Biochemist: This site on a bacterial polymerase beta nucleotidyltransferase domain-containing protein mixes greasy side chains with charged ones and polar backbone. How does a nanobody cover the grease while satisfying the polar groups?

The target sequence: MKYPTNITNLKDFLELFFKEKNKKVKIILFGSRARNSNTKHSDIDIAIISKEDISEEIVILKELLENSLLPQKVDIINFSKAPDSLKEEILKEGKVWIDLTK

The starting nanobody: DVQLVESGGGLVQAGGSLRLSCAASGFTLSDHWMYWGRQAPGKGREWVSDIIPDLDLIYYASSVKGRFTISRDNAKNTLYLQMNNLKPEDTALYYCVKKSITVDVDGFPVWGQGTQVTVSS

The two are predicted to dock like this:
């Protein structure tokens, strides 16, 4: 699996990662990128929503992305475990970026 | 012609119940991430509850959990909010929202005009 180097191939990387794990997820962009107030250097804030327990997958994914050449920091939220205030922010402003539940 | 029309609001005494409806037209409601929000006079918008398609996941704000129930009737293309044990702090304009879908769609969220709920003490 190729490590991502930009936001475009980060999307492809995330799709392949969860498909290979056979996990049905929705991946939500939130924060400045969902509000269209970001710069190219802004963090990439994503939340991952699933009926399945994805805690192990998220740990693995964070490690893989820390070892990548992607210049932006990727902040990954396990939605089911997020505090209520953060869930509200994500639900209010977030946009579906990747949908592997169809 | 995407449209959301809320109904079922009104004046109710504390402890009472109401059922709100959100009739959708121009799209299939069950394919979309839908939620209920509310706005009290002089306050910001507050998220209340949502229903996430394909996963059948439902979430509630802590202030309404255990009292409110979101549901939908796919045959009627209608979203519902059953509100029980109403409190004066639930007084607000209630509205349903169709969220933007994927990044490849330039749509903004679609909002209904809302239905007023007033809970007297």
């Amino acid at each position: 699996m190729k490590y991502p180097t930009n936001i475009t191939n980060l999307k492809d990387f995330l799709e392949l990662f969860f498909k290979e794990k056979n996990k049905k997820v929705k991946i939500i962009l939130f924060g400045s990128r969902a509000r269209n107030s970001n710069t190219k250097h802004s963090d990439i804030d994503i939340a991952i929503i699933s009926k399945e327990d994805i805690s192990e997958e998220i740990v693995i994914l964070k490690e893989l992305l820390e070892n990548s050449l992607l210049p932006q920091k990727v902040d990954i939220i396990n939605f089911s475990k997020a505090p209520d205030s953060l869930k509200e922010e994500i639900l209010k402003e977030g946009k579906v970026w990747i949908d592997l539940t169809k | 012609d995407v449209q959301l029309v809320e109904s079922g609001g009104g004046l109710v005494q504390a402890g009472g119940s109401l059922r709100l409806s959100c009739a959708a037209s121009g799209f299939t409601l069950s394919d979309h991430w839908m939620y209920w929000g509310r706005q009290a006079p002089g306050k910001g918008r507050e998220w209340v509850s949502d229903i996430i398609p394909d996963l059948d996941l439902i979430y509630y704000a802590s202030s309404v959990k255990g009292r409110f129930t979101i549901s939908r009737d796919n045959a009627k293309n209608t979203l519902y909010l059953q509100m029980n044990n109403l409190k004066p702090e639930d007084t607000a304009l209630y509205y349903c929202v169709k969220k933007s879908i994927t990044v490849d769609v330039d749509g903004f969220p679609v909002w209904g005009q809302g239905t007023q709920v007033t809970v007297s003490s």

Structural biologist: Every structure and outcome here is computed, with no measurement behind it. Numbering runs sequentially along each chain, not by an antibody scheme. Initially, binder Trp33 lies against target Ile28, Ile49, Leu91 and Val96, and framework Trp47 against target Glu88 and Leu91. Each trial is compared with the best design so far, the parent.

Biochemist: How does threonine in place of Ile101, in the binder's CDR3, compare with the start?

Structural biologist: Ile101 only grazes target Val96. The variant is predicted to outperform the start and becomes the parent. Threonine rests against Val96 and hydrogen-bonds to its backbone, so a small hydroxyl-bearing side chain probably suits this strand.

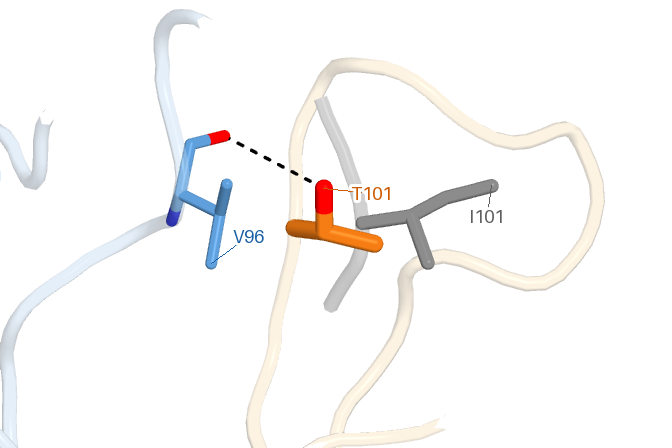
Threonine in place of Ile101 beside target Val96, with the old side chain gray, the new orange and target residues blue. Here and below, any dashes link polar atoms that lie close in one sampled model; only those that persist from model to model count as bonds in the text.

Biochemist: Would glutamine in place of Trp33, with leucine in place of Asp50, be a gain or a loss?

Structural biologist: In this parent, CDR1's Trp33 spans target Lys26, Ile28, Ile49, Phe79, Leu91 and Val96, while CDR2's Asp50 meets Leu91. A predicted loss. Leucine reaches Phe79 and Leu91, but glutamine keeps only Lys26. Losing the broad ring may be responsible, though the substitutions are not separated.

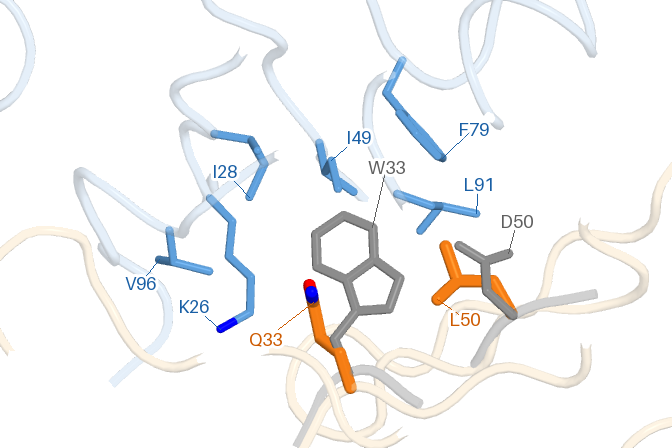
Glutamine in place of Trp33 and leucine in place of Asp50, with target Lys26, Phe79 and Leu91.

Biochemist: What affinity change is expected from phenylalanine in place of binder Thr101?

Structural biologist: That threonine bonds to target Val96's backbone. A decrease is expected. Phenylalanine still touches Val96 but cannot supply the hydrogen bond, which likely explains the cost.

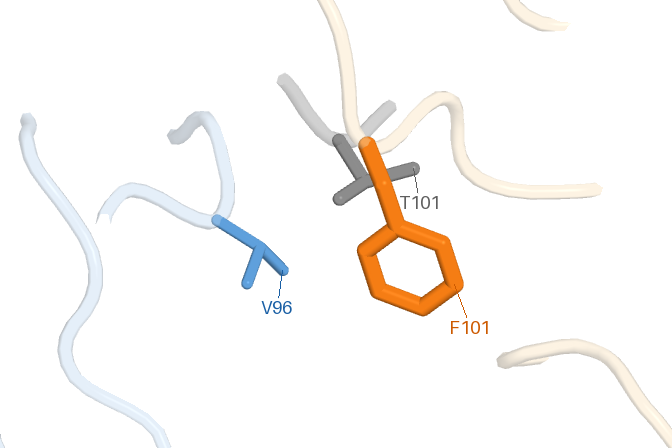
Phenylalanine in place of binder Thr101, beside target Val96.

Biochemist: How does isoleucine in place of Tyr35, with lysine in place of Thr102, compare?

Structural biologist: CDR1's Tyr35 contacts target Leu91; CDR3's Thr102 touches target Lys95 and hydrogen-bonds to Val96's backbone. The variant falls short in prediction. Both new residues merely brush the target, and those bonds disappear. Either substitution could be responsible.

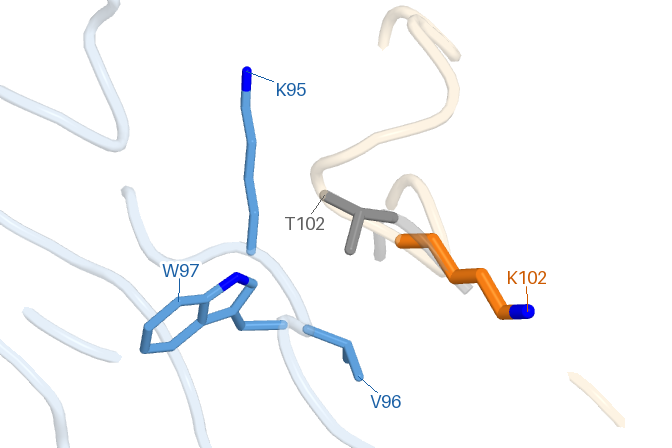
Lysine in place of Thr102, with target Lys95, Val96 and Trp97.

Biochemist: Take arginine in place of Asp50, isoleucine in place of Leu57, valine in place of Tyr59 and arginine in place of Thr102. Gain or loss?

Structural biologist: Asp50 and Thr102 hold the contacts just described. In CDR2, Leu57 touches target Ile49 and Lys51, and Tyr59 covers target Ile49, Phe79, Ser80 and Lys87. A large predicted loss. No reliable binding arrangement emerges, so contacts cannot identify a cause.

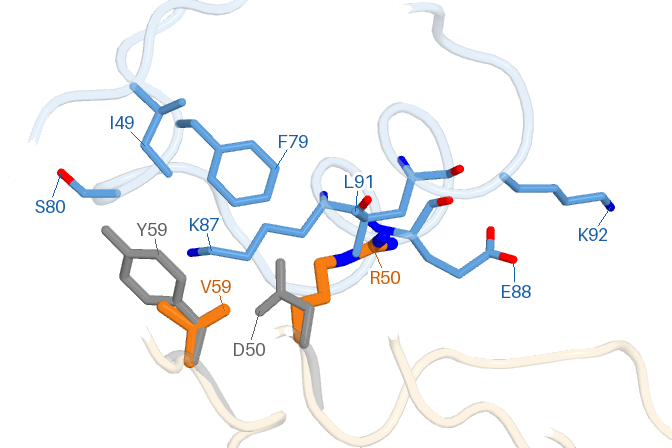
Valine in place of Tyr59 and arginine in place of Asp50, overlaid on the parent's pose near target Phe79, Lys87 and Leu91.

Biochemist: What change is expected from tyrosine in place of Thr102 alone?

Structural biologist: Thr102 bonds to target Val96's backbone through both its main chain and its hydroxyl. Modelled affinity decreases. Tyrosine keeps the main-chain bond and reaches target Leu29 and Trp97, which apparently fails to repay the lost side-chain bond.

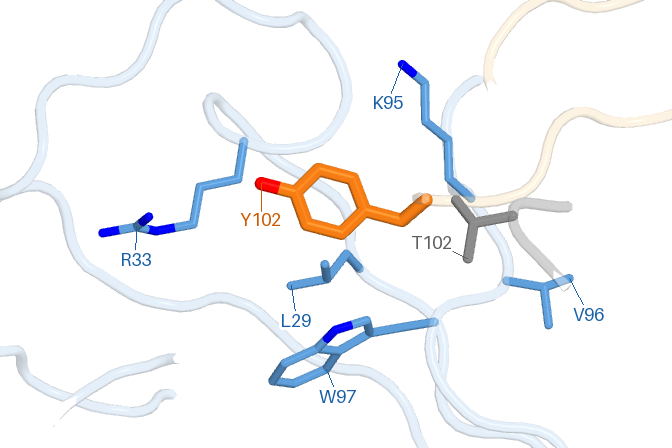
Tyrosine in place of Thr102, with target Leu29, Val96 and Trp97.

Biochemist: How does arginine in place of binder Thr101 measure up?

Structural biologist: Threonine's partner is again target Val96. The variant is predicted to fall far short, with no dependable placement. A long, charged side chain may fit poorly where a short one meets the backbone.

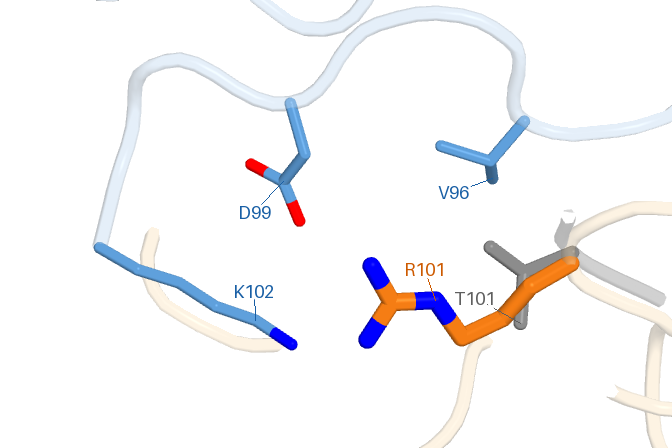
Arginine in place of binder Thr101, with target Val96, Asp99 and Lys102.

Biochemist: Would tryptophan in place of Leu55, with methionine in place of binder Thr101, be a gain or a loss?

Structural biologist: CDR2's Leu55 touches the target's Lys26, Ile49, Ser50 and Thr101; the binder's Thr101 bonds to target Val96. A computed loss. Tryptophan adds target Lys24, Val25 and Lys51, but methionine lacks the hydrogen bond and the binder shifts. Wider contact seems insufficient here, although tryptophan's own effect is unresolved.

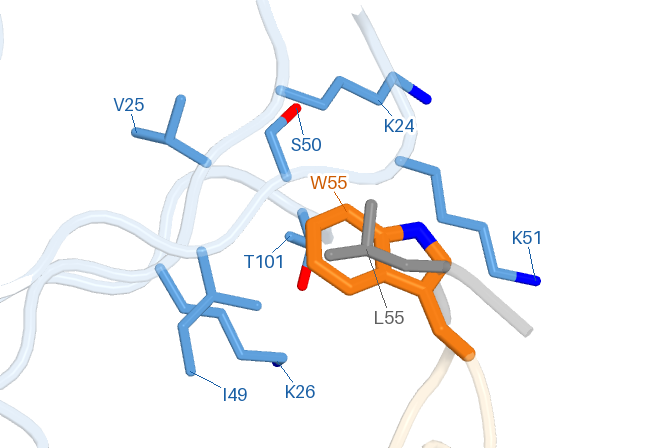
Tryptophan in place of Leu55, with target Lys24, Lys26, Ile49 and Lys51.

Biochemist: Within CDR3, what is expected from arginine in place of Lys99, serine in place of Val103, glycine in place of Val105 and valine in place of Gly107?

Structural biologist: Lys99 hydrogen-bonds to the backbone of target Ile90, Leu91 and Gly94. Val103 skims target residues 96 to 99, and the other two have no lasting contact. Predicted affinity increases, and all four substitutions enter the parent. Arginine keeps those bonds, Val107 meets target Lys92 and Glu93, and Ser103 and Gly105 make little or no contact. The added packing may help, as may arginine's broader array of hydrogen-bond donors, but this trial cannot divide the credit.

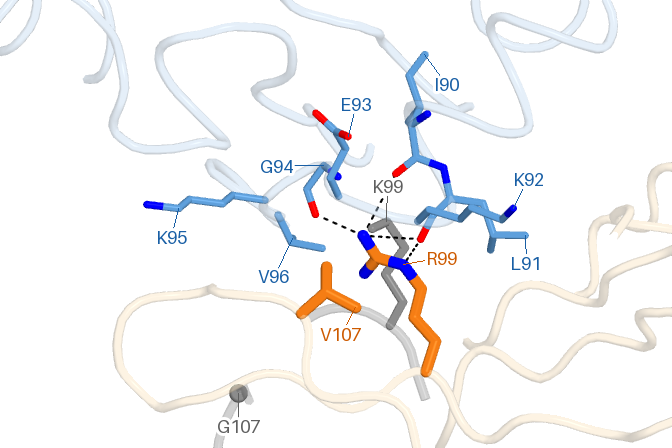
Arginine in place of Lys99 and valine in place of Gly107, along target Ile90 to Val96.

Biochemist: How does methionine in place of Tyr59, with isoleucine in place of Val107, compare?

Structural biologist: Tyr59 covers target Phe79, Ser80 and Lys87; Val107 touches target Lys92 and Glu93. The prediction falls far below the parent. Methionine retains only Phe79 and isoleucine has no steady partner, so thinner packing at both places is a plausible cause.

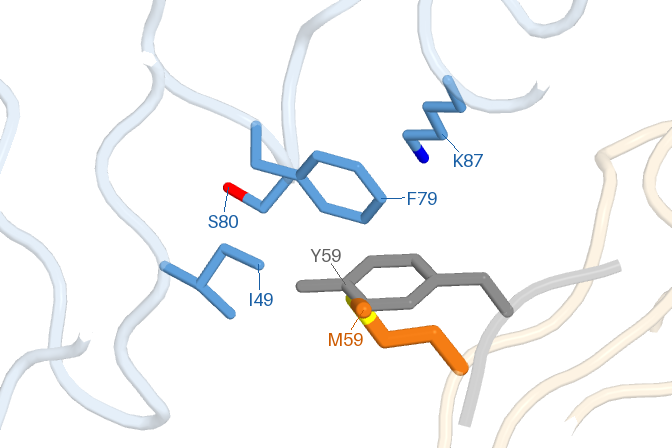
Methionine in place of Tyr59, with target Phe79, Ser80 and Lys87.

Biochemist: Is glycine in place of Leu57 a gain or a loss?

Structural biologist: Leu57 now leans on target Ser50 and Lys51. A modelled loss. Glycine gives up that contact, the likely cause, and may also loosen CDR2.

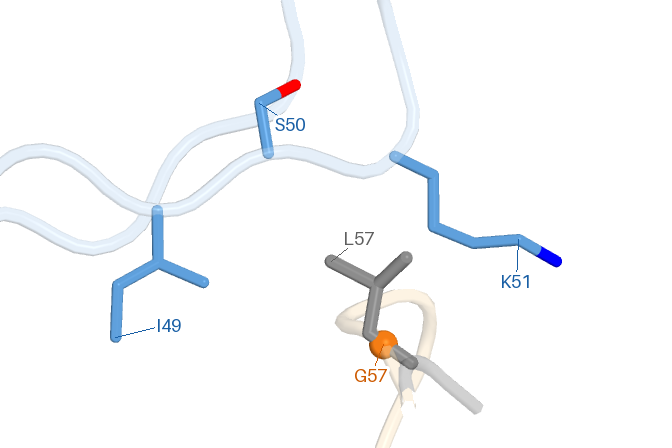
Glycine in place of Leu57, with target Ile49, Ser50 and Lys51.

Biochemist: What change is expected from putting lysine back in place of Arg99?

Structural biologist: Arg99 rests on target Leu91 and bonds to the backbone of Ile90, Leu91 and Gly94. A large decrease in predicted affinity. Lysine loses the Ile90 bond and the Leu91 packing, and the binder shifts. Arginine itself therefore matters in this parent, perhaps because its flat guanidinium group better spans the carbonyls at the helix end.

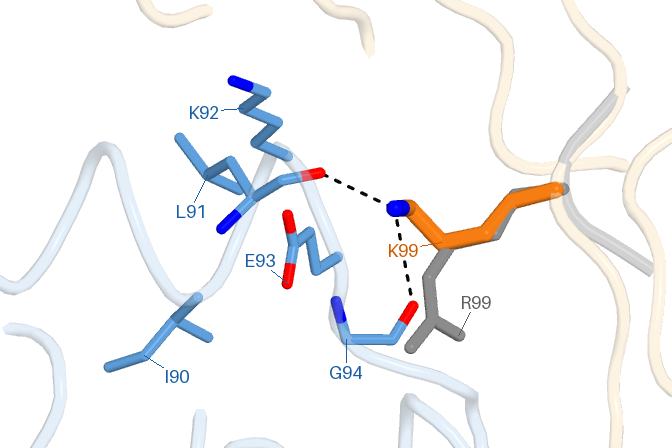
Lysine in place of Arg99, with the parent overlaid on the variant's pose near target Ile90, Leu91 and Gly94.

Biochemist: How does threonine in place of Ile58, with asparagine in place of Asp104, compare?

Structural biologist: CDR2's Ile58 has no stable target contact, and CDR3's Asp104 only brushes target Lys95. The pair is predicted to outperform the parent, and both are carried forward. Neither gains a contact, so the interface offers no clear explanation. Elsewhere, binder Asp50 regains target Leu91, binder Val107 trades target Lys92 for Lys95, and binder Arg99 loses its bond to target Ile90.

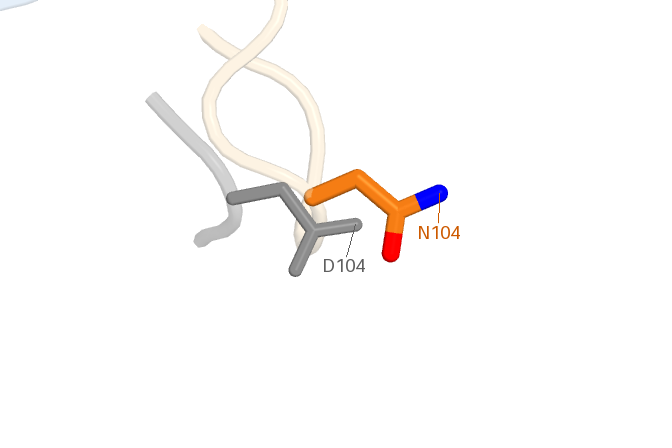
Asparagine in place of Asp104, with no target residue near enough to draw.

Biochemist: Would leucine in place of Arg99 be a gain or a loss?

Structural biologist: Arg99 still bonds to the backbone of target Leu91 and Gly94. A large computed loss, without a trustworthy binding arrangement. Leucine's side chain donates no hydrogen bonds, presumably leaving those carbonyls unsatisfied.

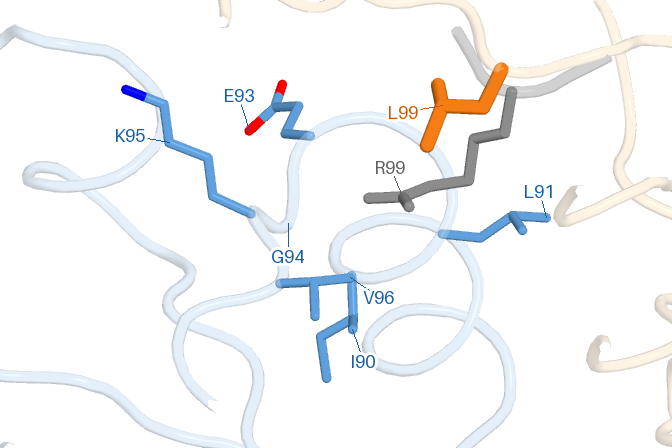
Leucine in place of Arg99, overlaid on the parent's pose near target Leu91 and Gly94.

Biochemist: What is expected from tyrosine in place of Arg99 with threonine in place of Asp106?

Structural biologist: Alongside Arg99's backbone bonds, CDR3's Asp106 hydrogen-bonds to target Asn36 and forms a salt bridge with target Lys95. Expected affinity drops sharply. The binder sits differently, with tyrosine on target Phe13 and Leu16 and threonine grazing target Asp12. Removing both polar anchors probably releases the original arrangement.

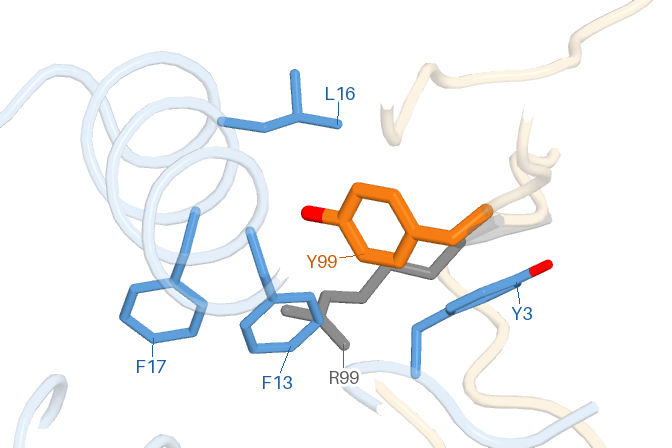
Tyrosine in place of Arg99, with the parent overlaid on the variant's pose near target Phe13 and Leu16.

Biochemist: How does aspartate in place of Pro53, with lysine in place of Arg99, compare?

Structural biologist: CDR2's Pro53 hardly reaches target Lys26, while Arg99 holds target Leu91 and Gly94. The variant is predicted to fall far short. Yet aspartate forms a salt bridge with Lys26 and lysine keeps arginine's contacts, so these interactions do not explain it. Lysine's earlier showing makes it a suspect, though losing proline's rigidity could also matter.

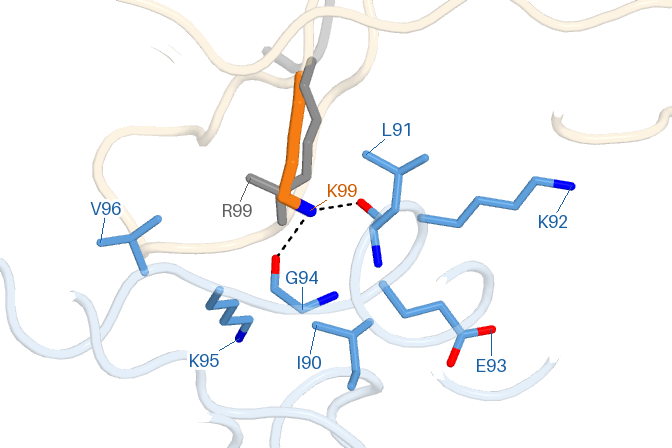
Lysine in place of Arg99, along target Ile90 to Val96.

Biochemist: Is tyrosine in place of Arg99, by itself, a gain or a loss?

Structural biologist: Arginine's partners remain target Leu91 and Gly94. A large predicted loss, and no convincing placement. A rigid ring with one hydroxyl probably cannot bridge the carbonyls as arginine does.

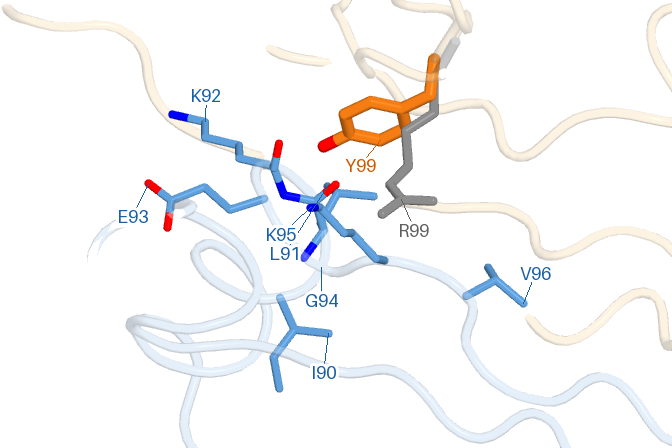
Tyrosine in place of Arg99, overlaid on the parent's pose near target Leu91 and Gly94.

Biochemist: What change is expected from tyrosine in place of Leu55, glycine in place of Asp56, lysine in place of Arg99 and isoleucine in place of Asn104?

Structural biologist: Leu55 touches target Lys26, Ile49 and Thr101, and Arg99 makes its usual bonds. Asp56 has no steady partner, and Asn104 skims target Lys95. A large decrease in computed affinity. The complex is too uncertain to interpret, although lysine at 99 again accompanies a decline.

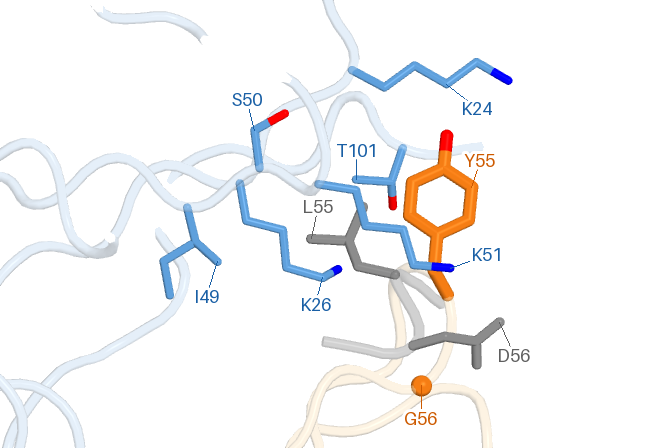
Tyrosine in place of Leu55 and glycine in place of Asp56, with target Lys26, Ile49 and Thr101.

Biochemist: How does leucine in place of Asp54, with proline in place of Gly105, compare?

Structural biologist: CDR2's Asp54 forms a salt bridge with target Lys26, close to the like-charged target Asp99; Gly105 brushes target Lys95. The prediction falls far short, with no reliable arrangement. Either the missing salt bridge or a constrained CDR3 could be responsible.

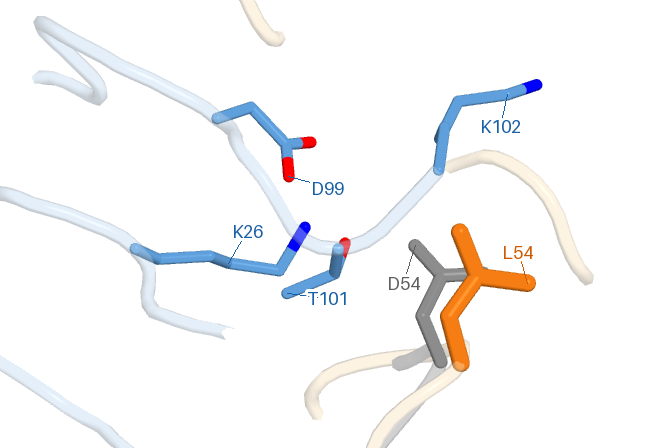
Leucine in place of Asp54, with target Lys26 and Asp99.

Biochemist: Which design is best overall?

Structural biologist: The one carrying Thr58, Arg99, Thr101, Ser103, Asn104, Gly105 and Val107. It is predicted to bind far better than the start, with a confidently modelled interface.

Its sequence: DVQLVESGGGLVQAGGSLRLSCAASGFTLSDHWMYWGRQAPGKGREWVSDIIPDLDLTYYASSVKGRFTISRDNAKNTLYLQMNNLKPEDTALYYCVKRSTTSNGDVFPVWGQGTQVTVSS

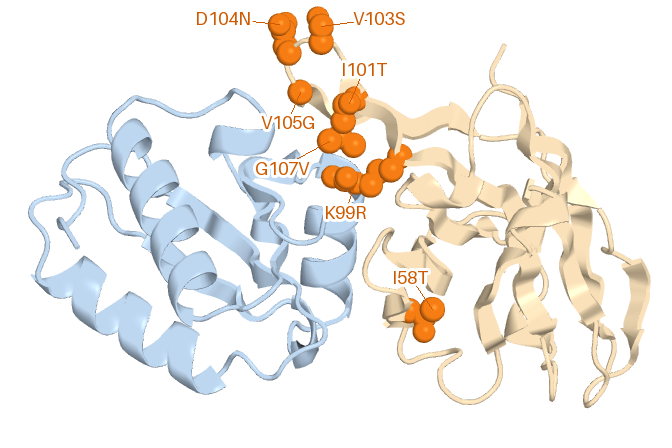
The whole final complex, with the target pale blue, the binder pale orange and side chains that differ from the start as orange spheres.

Biochemist: So what does this target want from a binder?

Structural biologist: The predictions favor hydrogen-bond donors facing the target's backbone: binder Arg99 at target Leu91 and Gly94, and small threonines at binder 101 and 102. Those threonines bond to target Val96 in an earlier parent, though neither is a prominent contact in the final model.

They also favor aromatic and aliphatic cover, with binder Trp33, Tyr35, Trp47, Leu55, Leu57 and Tyr59 on and around target Ile49, Phe79 and Leu91, and binder Val107 against target Glu93 and Lys95. Binder Asp54 and Asp106 supply negative charges for target Lys26 and Lys95. Among these, only Leu57 is tested alone, and Trp47 is never varied.

The predictions argue against lysine, leucine or tyrosine at binder 99, bulky side chains at 101 and 102, and stripping away the side chains that cover the hydrophobic patch or pair with its neighbouring lysines.